Notebook on a nanobody against a SnoaL-like polyketide cyclase

The target was a SnoaL-like polyketide cyclase from Actinomycetes.

Target sequence, numbered sequentially from 1: MDLIALQRRVHQSWTDQRWHEWLHSCADDYRFQLTPTVHLGVEHTLTWSRAWFEAFPDYREQVRAVYSSDDAVAYELIGTGSSEADLTFLGQTLARHSPGAHFELHYAKVLVFNSDRKVTDDRQYLDPASLRDQLT

Starting nanobody, numbered the same way: QVQLQESGGGLVQAGGSLRLSCAASGTVSSILFMGWYRQAPGKERELVAGITFNGMLEYADSVKSRFTISRDNAKNTVYLQMNSLKPEDTAVYYCAAIILGRLIRHYWGQGTQVTVSS

Folding the sequences together gives this model.
Amino acid sequence: MDLIALQRRVHQSWTDQRWHEWLHSCADDYRFQLTPTVHLGVEHTLTWSRAWFEAFPDYREQVRAVYSSDDAVAYELIGTGSSEADLTFLGQTLARHSPGAHFELHYAKVLVFNSDRKVTDDRQYLDPASLRDQLT
Amino acid sequence: QVQLQESGGGLVQAGGSLRLSCAASGTVSSILFMGWYRQAPGKERELVAGITFNGMLEYADSVKSRFTISRDNAKNTVYLQMNSLKPEDTAVYYCAAIILGRLIRHYWGQGTQVTVSS
């Protein structure tokens, strides 16, 4: 079993918006750590994903580095996109539409897999000020 | 326990149309995804079209612009409108659902045959 290949499949299915494949990769107890205090189950992660791609429909990511252990993969990302709408999640506007604005995010994620090769923990480590500052 | 009931398959001439429906019944909790897969003889089952609970759509490249998936929330039913059918669309079409209860569960219908004659 190659965890880096599994990470690539999870990452690519989300980026390509292939939701059936992404859902197939999720464990029953899947949790997405959007921030240290905001943790989402699979339904809310799909809600977040829709909000993200509505705000930044050209969003793309480039994997910079990948590190693996027995059951986890950590990876560094460069994400780029353009502001096309407000980023609104669960009734709150997290970033306002900034016409003509482009952004580049540098951040990291960790995926933890169970014995069935499904993601149980999906952790995002991103400075929200970086996105906010580029869109104002 | 969830059951998926398909209907609407049949024989049609190339260029024609069919509309498939799939209704979910039983102990239906949060439906995360419903959609249609197809399997032609000698080929693997492939996704044709799908829709998430919050309306995100997915289509195989081979059916884009010809097929449309839609959902009736009140009836837990999805529809696949298949236009401009080609002989290559001939397959058994299976409804599938991914449903969140205490666990994430995957359900399949029994399949309905679509045959497109040239």
């Amino acid at each position: 079993m190659d965890l880096i290949a599994l990470q690539r499949r999870v990452h690519q299915s989300w980026t390509d918006q292939r939701w059936h494949e992404w859902l197939h990769s999720c464990a029953d107890d899947y949790r997405f750590q959007l921030t240290p205090t905001v943790h989402l189950g699979v339904e809310h992660t799909l809600t977040w994903s829709r909000a993200w791609f509505e705000a930044f429909p050209d969003y793309r990511e480039q994997v910079r580095a990948v590190y693996s252990s027995d059951d986890a993969v950590a990876y560094e990302l460069i994400g780029t996109g353009s502001s096309e709408a407000d980023l609104t999640f669960l009734g709150q506007t997290l970033a306002r539409h900034s016409p003509g604005a482009h952004f580049e995010l540098h951040y990291a994620k960790v995926l933890v897999f169970n014995s069935d090769r499904k993601v149980t923990d999906d952790r995002q480590y991103l400075d929200p000020a970086s996105l906010r500052d580029q869109l104002t | 326990q969830v059951q998926l009931q398909e209907s609407g398959g049949g024989l049609v001439q190339a260029g024609g149309s069919l509309r498939l429906s799939c209704a979910a019944s039983g102990t239906v909790s949060s439906i995360l995804f419903m959609g249609w897969y197809r399997q032609a003889p000698g080929k693997e089952r492939e996704l044709v079209a799908g829709i998430t609970f919050n309306g995100m759509l997915e289509y195989a490249d081979s059916v884009k612009s010809r097929f449309t998936i839609s959902r009736d929330n009140a009836k837990n039913t999805v529809y696949l409108q298949m236009n401009s059918l080609k002989p290559e669309d001939t397959a058994v079409y299976y409804c599938a659902a991914i449903i969140l209860g205490r666990l994430i569960r995957h359900y399949w219908g029994q399949g309905t045959q679509v045959t497109v004659s040239s």

Nothing here was measured in a laboratory: the structures and the binding effects alike are computational predictions.

Step 1 took the starting nanobody as the template, the design on which each edit is made and against which it is judged. The edit was tyrosine in place of Phe53, in the second binding loop (CDR2), where the phenylalanine lay against Glu43 and Leu46 of the target. The change was computed to be unfavorable, so Phe53 stayed. This happened even though Tyr53 kept both contacts and added hydrogen bonds to Thr47 and to the backbone of Glu43. The contacts do not explain the loss; a cost for placing a polar hydroxyl in a greasy contact is one possible inference.

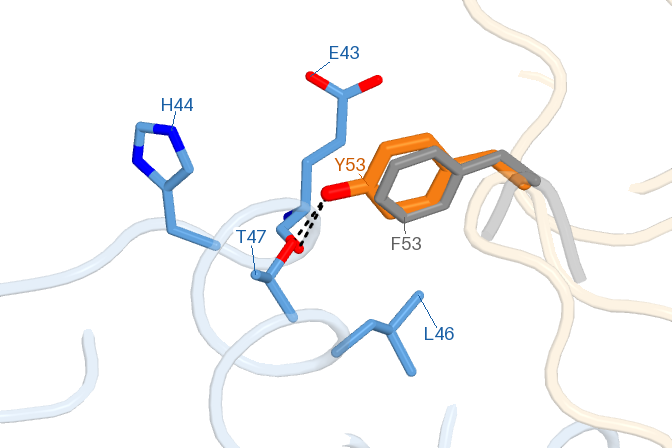
Tyrosine in place of Phe53, with the old side chain in gray, the new one in orange and target residues Glu43, His44, Leu46 and Thr47 in blue. Throughout, dashed lines are the polar contacts of just the one model drawn; only those that persist from model to model count as bonds in the text.

Step 2 moved to the first loop (CDR1), with isoleucine in place of Leu32. The leucine touched Leu23, Val42 and Glu43 of the target. The edited design was expected to be a weaker binder, and the template was kept. In the model the nanobody sat differently on the target, and Ile32 met Leu90 instead of its former partners. Since the two side chains are equally greasy and equal in size, the difference probably lies in their branching.

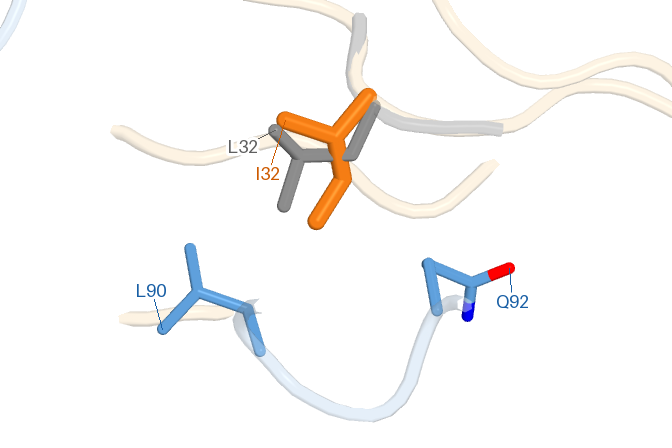
Isoleucine in place of Leu32, with the old binder laid onto the new pose and target residues Leu90 and Gln92 drawn.

Step 3 was glutamine in place of Met56 in CDR2. The methionine was nestled among Trp19, Leu46 and Arg50 of the target. This edit was predicted to diminish binding severely, and it was dropped. No reliable placement of the edited nanobody emerged, so there are no new contacts to read. Glutamine is similar in length but polar, which probably suits the neighborhood of Trp19 and Leu46 less well.

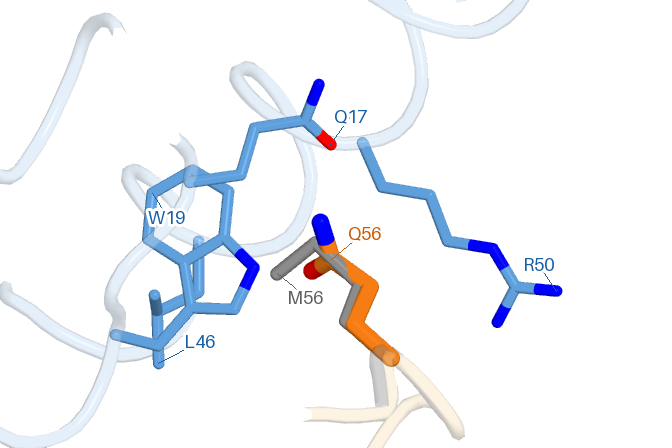
Glutamine in place of Met56, with target residues Gln17, Trp19, Leu46 and Arg50 drawn.

Step 4 was threonine in place of Phe33 in CDR1, a residue that rested on His20 and Leu23 of the target. Predicted binding was essentially unchanged, and the template stayed as it was. Thr33 still reached Leu23 but not His20, and the binder's Glu58 also lost its packing against His20, though not its hydrogen bonds. The phenylalanine's extra contact with His20 may therefore have been worth little in this setting.

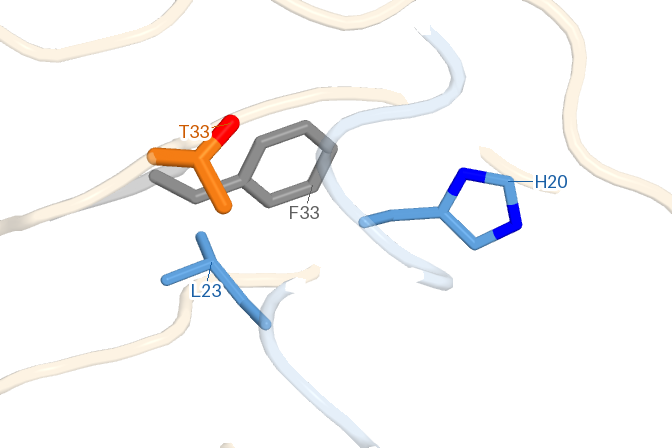
Threonine in place of Phe33, with target residues His20 and Leu23 drawn.

Step 5 made two edits in CDR1 together: tyrosine in place of Leu32 and asparagine in place of Phe33. In the template, Leu32 touched Leu23, Val42 and Glu43 of the target, while Phe33 covered His20 and Leu23. The pair was computed to be strongly unfavorable and was not kept. The model gave no trustworthy placement for it. Both edits put polar groups where greasy side chains had been, a likely handicap, but the step cannot say which one did more harm.

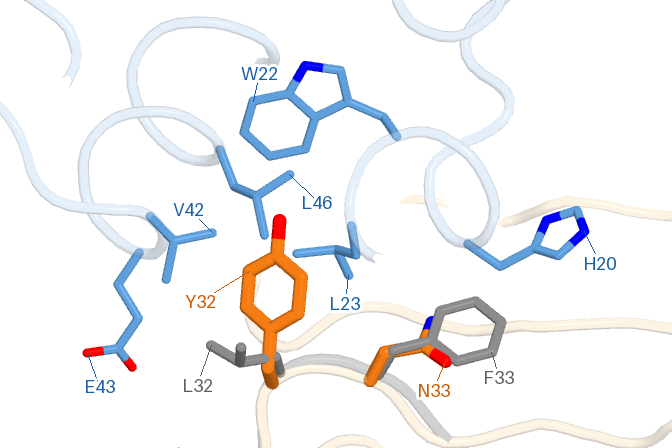
Tyrosine in place of Leu32 and asparagine in place of Phe33, laid onto the earlier design's pose, with target residues His20, Trp22, Leu23, Val42, Glu43 and Leu46 drawn.

Step 6 paired tyrosine in place of Phe53 with tyrosine in place of Met56, both in CDR2. Phe53 touched Glu43 and Leu46 of the target; Met56 touched Trp19, Leu46 and Arg50. The double edit was expected to be a much weaker binder, and the template was retained. Again the modelled position could not be trusted. Tyrosine at 53 had already looked unfavorable alone; the bulkier, more rigid ring at 56 may have added to the problem, but that edit was never tested by itself.

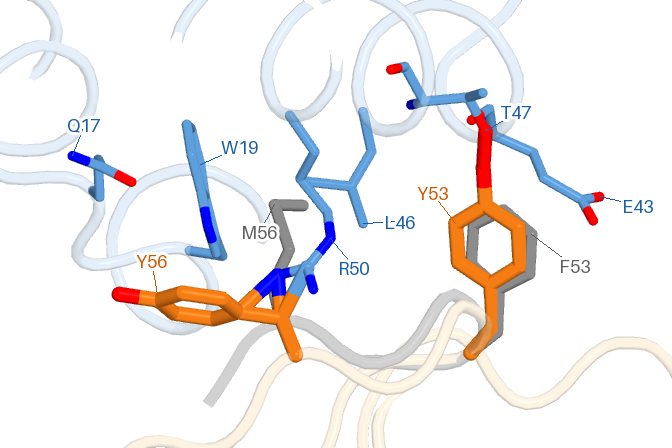
Tyrosine in place of Phe53 and of Met56, with target residues Gln17, Trp19, Glu43, Leu46, Thr47 and Arg50 drawn.

Step 7 was valine in place of Asn54, also in CDR2. The asparagine's side chain hydrogen-bonded to the backbone of the target's Leu46, and its own backbone hydrogen-bonded to Arg50. The edit was predicted to boost binding, and Val54 entered the template. Both hydrogen bonds disappeared; the valine instead lay against Thr47 and Arg50. Nearby, the binder's Ser30 gained a hydrogen bond to Glu43, and Met56 now reached Ser49. The likely reason is that greasy contact here outweighed the lost polar ones.

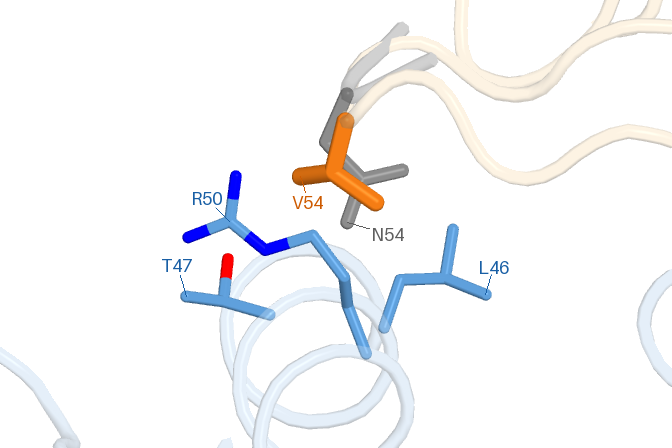
Valine in place of Asn54, with target residues Leu46, Thr47 and Arg50 drawn.

Step 8 went to the third loop (CDR3), with aspartate in place of Leu103, which sat against Asp28 of the target. It was computed to be highly unfavorable, and the template, now carrying Val54, did not change. The nanobody shifted in the model, and Asp103 held no lasting contact with the target. Replacing a greasy side chain with a charged one probably removed an anchor.

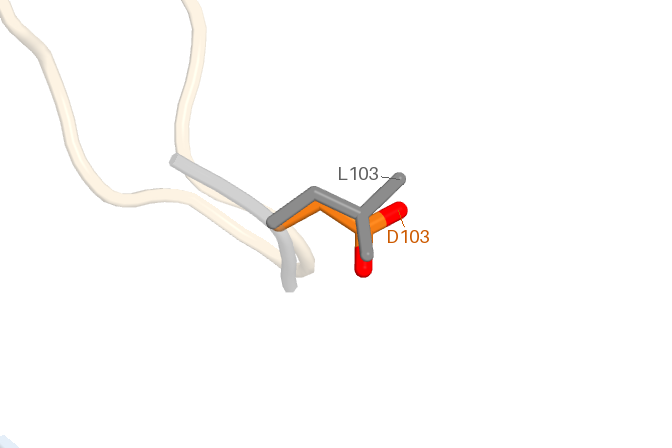
Aspartate in place of Leu103, with the old binder laid onto the new pose and no target residue close enough to be drawn.

Step 9 was threonine in place of Leu57, a CDR2 residue with no lasting contact with the target. The edited design was expected to be a stronger binder, and Thr57 was carried forward. Yet the threonine made no lasting contact either, and no other contact changed. The contacts therefore offer no explanation.

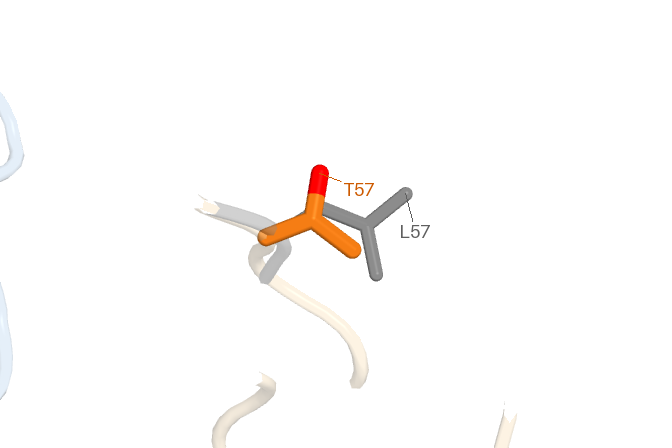
Threonine in place of Leu57, with no target residue close enough to be drawn.

Step 10 was tyrosine in place of Leu100 in CDR3, where the leucine leaned on the target's Glu43. No real change in binding was predicted, so Leu100 stayed in the template. Tyr100 kept the Glu43 contact and added one with Val42. The larger aromatic surface apparently brought no net gain.

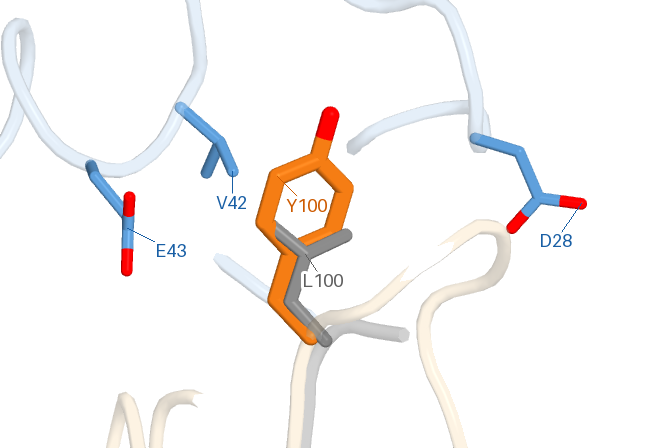
Tyrosine in place of Leu100, with target residues Asp28, Val42 and Glu43 drawn.

Step 11 returned to the same leucine and its contact with Glu43, this time with arginine in place of Leu100. This was computed to be favorable, and Arg100 joined the template. The new side chain formed a salt bridge with Glu43. Opposite charges offer a plausible reason why arginine did better here than leucine or tyrosine.

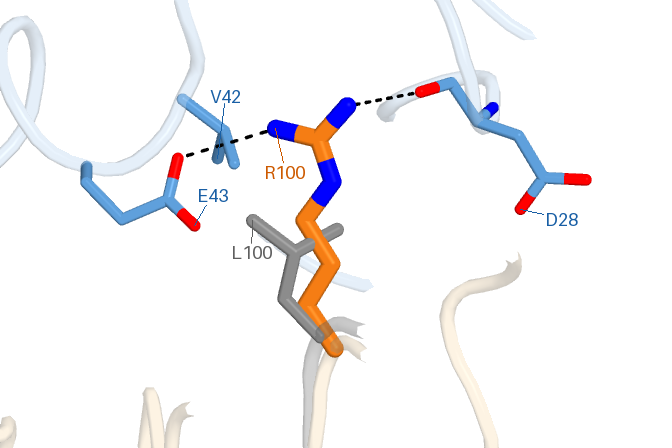
Arginine in place of Leu100, with target residues Asp28, Val42 and Glu43 drawn.

Step 12 was phenylalanine in place of Leu32, which was still packed against Leu23, Val42 and Glu43 of the target. The prediction was for weaker binding, and the leucine was kept. Phe32 touched the same three residues, so the list of contacts does not account for the drop. The ring's greater bulk may fit less well.

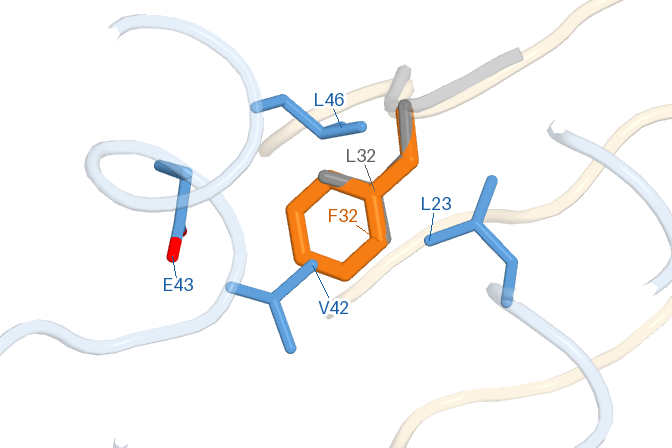
Phenylalanine in place of Leu32, with target residues Leu23, Val42, Glu43 and Leu46 drawn.

Step 13 was glutamine in place of Glu58 in CDR2. The glutamate packed on Arg18 and His20 of the target and hydrogen-bonded to His20 and to the backbone of Trp19 and His20. The edit was predicted to diminish binding, and Glu58 remained in the template. Gln58 kept the backbone hydrogen bonds and the Arg18 contact but lost its side-chain bond to His20. The binder's Tyr37 and Ile98 gained contacts with His20, while Leu47 lost one. Losing the negative charge beside Arg18 is a likely cost.

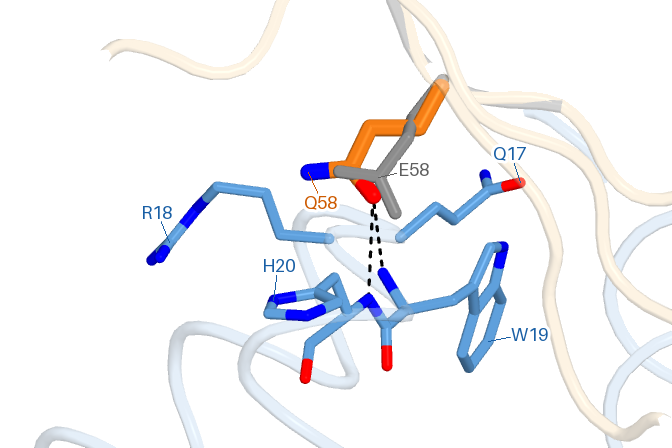
Glutamine in place of Glu58, with target residues Gln17, Arg18, Trp19 and His20 drawn.

Step 14 combined tryptophan in place of Phe33 with histidine in place of Ile104 in CDR3. Phe33 packed on His20 and Leu23 of the target; Ile104 packed on Asp28 and hydrogen-bonded to it through its backbone. Together the edits were expected to make a stronger binder, and both were carried forward. Trp33 touched the same two residues, while His104 only grazed His24 and Lys118. The binder's Arg102 took up a backbone hydrogen bond to Asp28, and Leu103 moved onto Leu23. Tryptophan's larger aromatic surface may have helped, but the two edits were not separated.

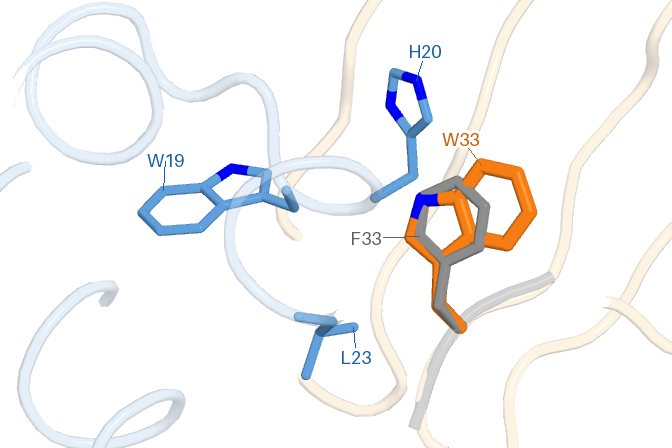
Tryptophan in place of Phe33, with target residues Trp19, His20 and Leu23 drawn.

Step 15 joined proline in place of Thr52 in CDR2 to arginine in place of Leu103 in CDR3. Thr52 packed on the target's Trp19; Leu103 now packed on Leu23, Cys26 and Val42, with a backbone hydrogen bond to Asp28. The pair was computed to be greatly unfavorable, and the template was left alone. Pro52 kept Trp19 and added Leu46, whereas Arg103 found no lasting partner. Loss of the greasy contacts at 103 is the likelier cause, though the proline cannot be cleared.

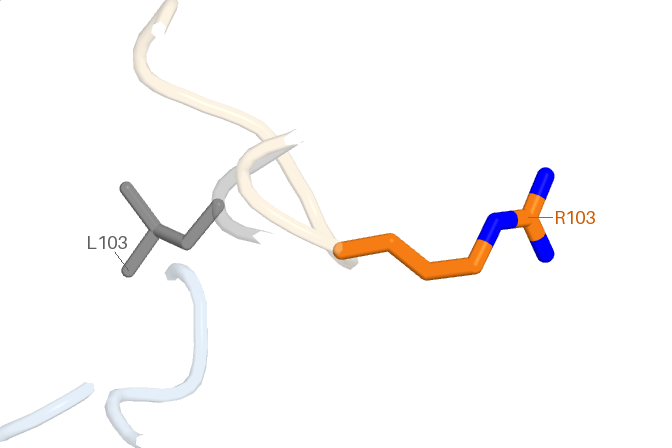
Arginine in place of Leu103, with the old binder laid onto the new pose and no target residue close enough to be drawn.

Step 16 was glycine in place of Trp33, which covered His20 and Leu23 of the target. Binding was predicted to weaken, and the tryptophan stayed. Gly33 made only slight contact with His20, and Glu58 lost its side-chain hydrogen bond there. New hydrogen bonds to the target from Met34, Tyr37 and Leu103 did not make up the difference. With no side chain, glycine probably left too little contact surface.

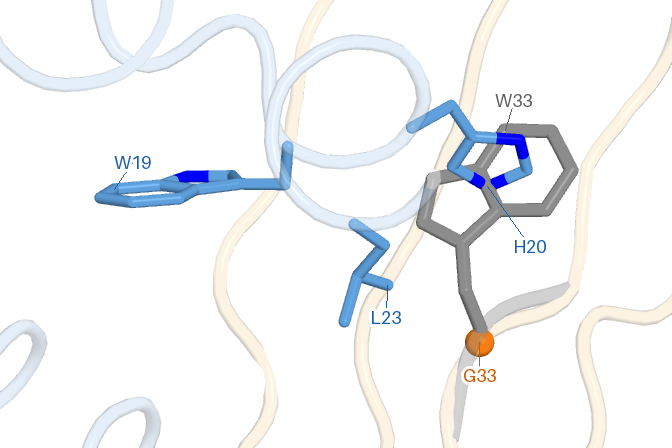
Glycine in place of Trp33, with target residues Trp19, His20 and Leu23 drawn.

The best design overall was thus the template from step 14, carrying Trp33, Val54, Thr57, Arg100 and His104. It was predicted to bind far better than the starting nanobody, with a confidently modelled interface.

Best design: QVQLQESGGGLVQAGGSLRLSCAASGTVSSILWMGWYRQAPGKERELVAGITFVGMTEYADSVKSRFTISRDNAKNTVYLQMNSLKPEDTAVYYCAAIIRGRLHRHYWGQGTQVTVSS

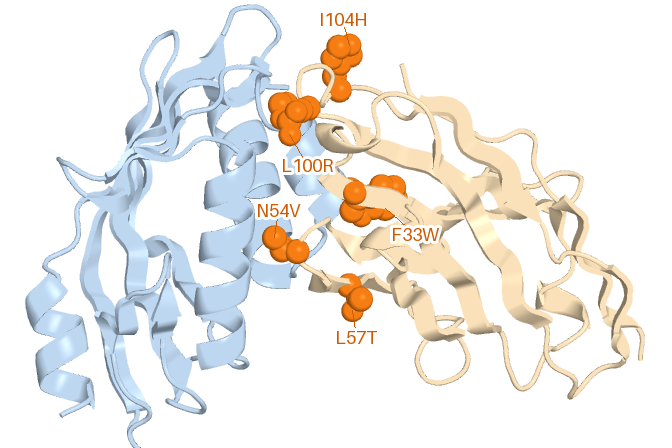
The whole complex, with the target in pale blue, the binder in pale orange and the side chains that differ from the start as orange spheres.

For this target, the predictions favor a greasy core with charges placed at its edge. Position 32 favored leucine, facing Glu43 and the nearby Leu23 and Val42; isoleucine and phenylalanine both looked worse. Position 33 favored a side chain that covers Leu23, and glycine was too small. Tryptophan is the best-supported choice, with the doubt that it arrived together with His104 and that threonine had roughly matched phenylalanine.

In CDR2, the predictions favor phenylalanine at 53 over tyrosine, valine at 54 against Thr47 and Arg50, and methionine at 56 among Trp19, Leu46 and Arg50, where glutamine looked very poor. Glutamate at 58 serves Arg18 and His20 better than glutamine. In CDR3, arginine at 100 suits the acidic Glu43, and position 103 appears to need a greasy leucine: aspartate did badly alone, and arginine did badly alongside Pro52.

The main things to avoid are polar or charged replacements within the greasy core, and the assumption that more contacts mean better binding. Tyr53 gained hydrogen bonds and still looked worse, while Thr57 looked better without touching the target. The separate effects of His104 and Pro52 remain open.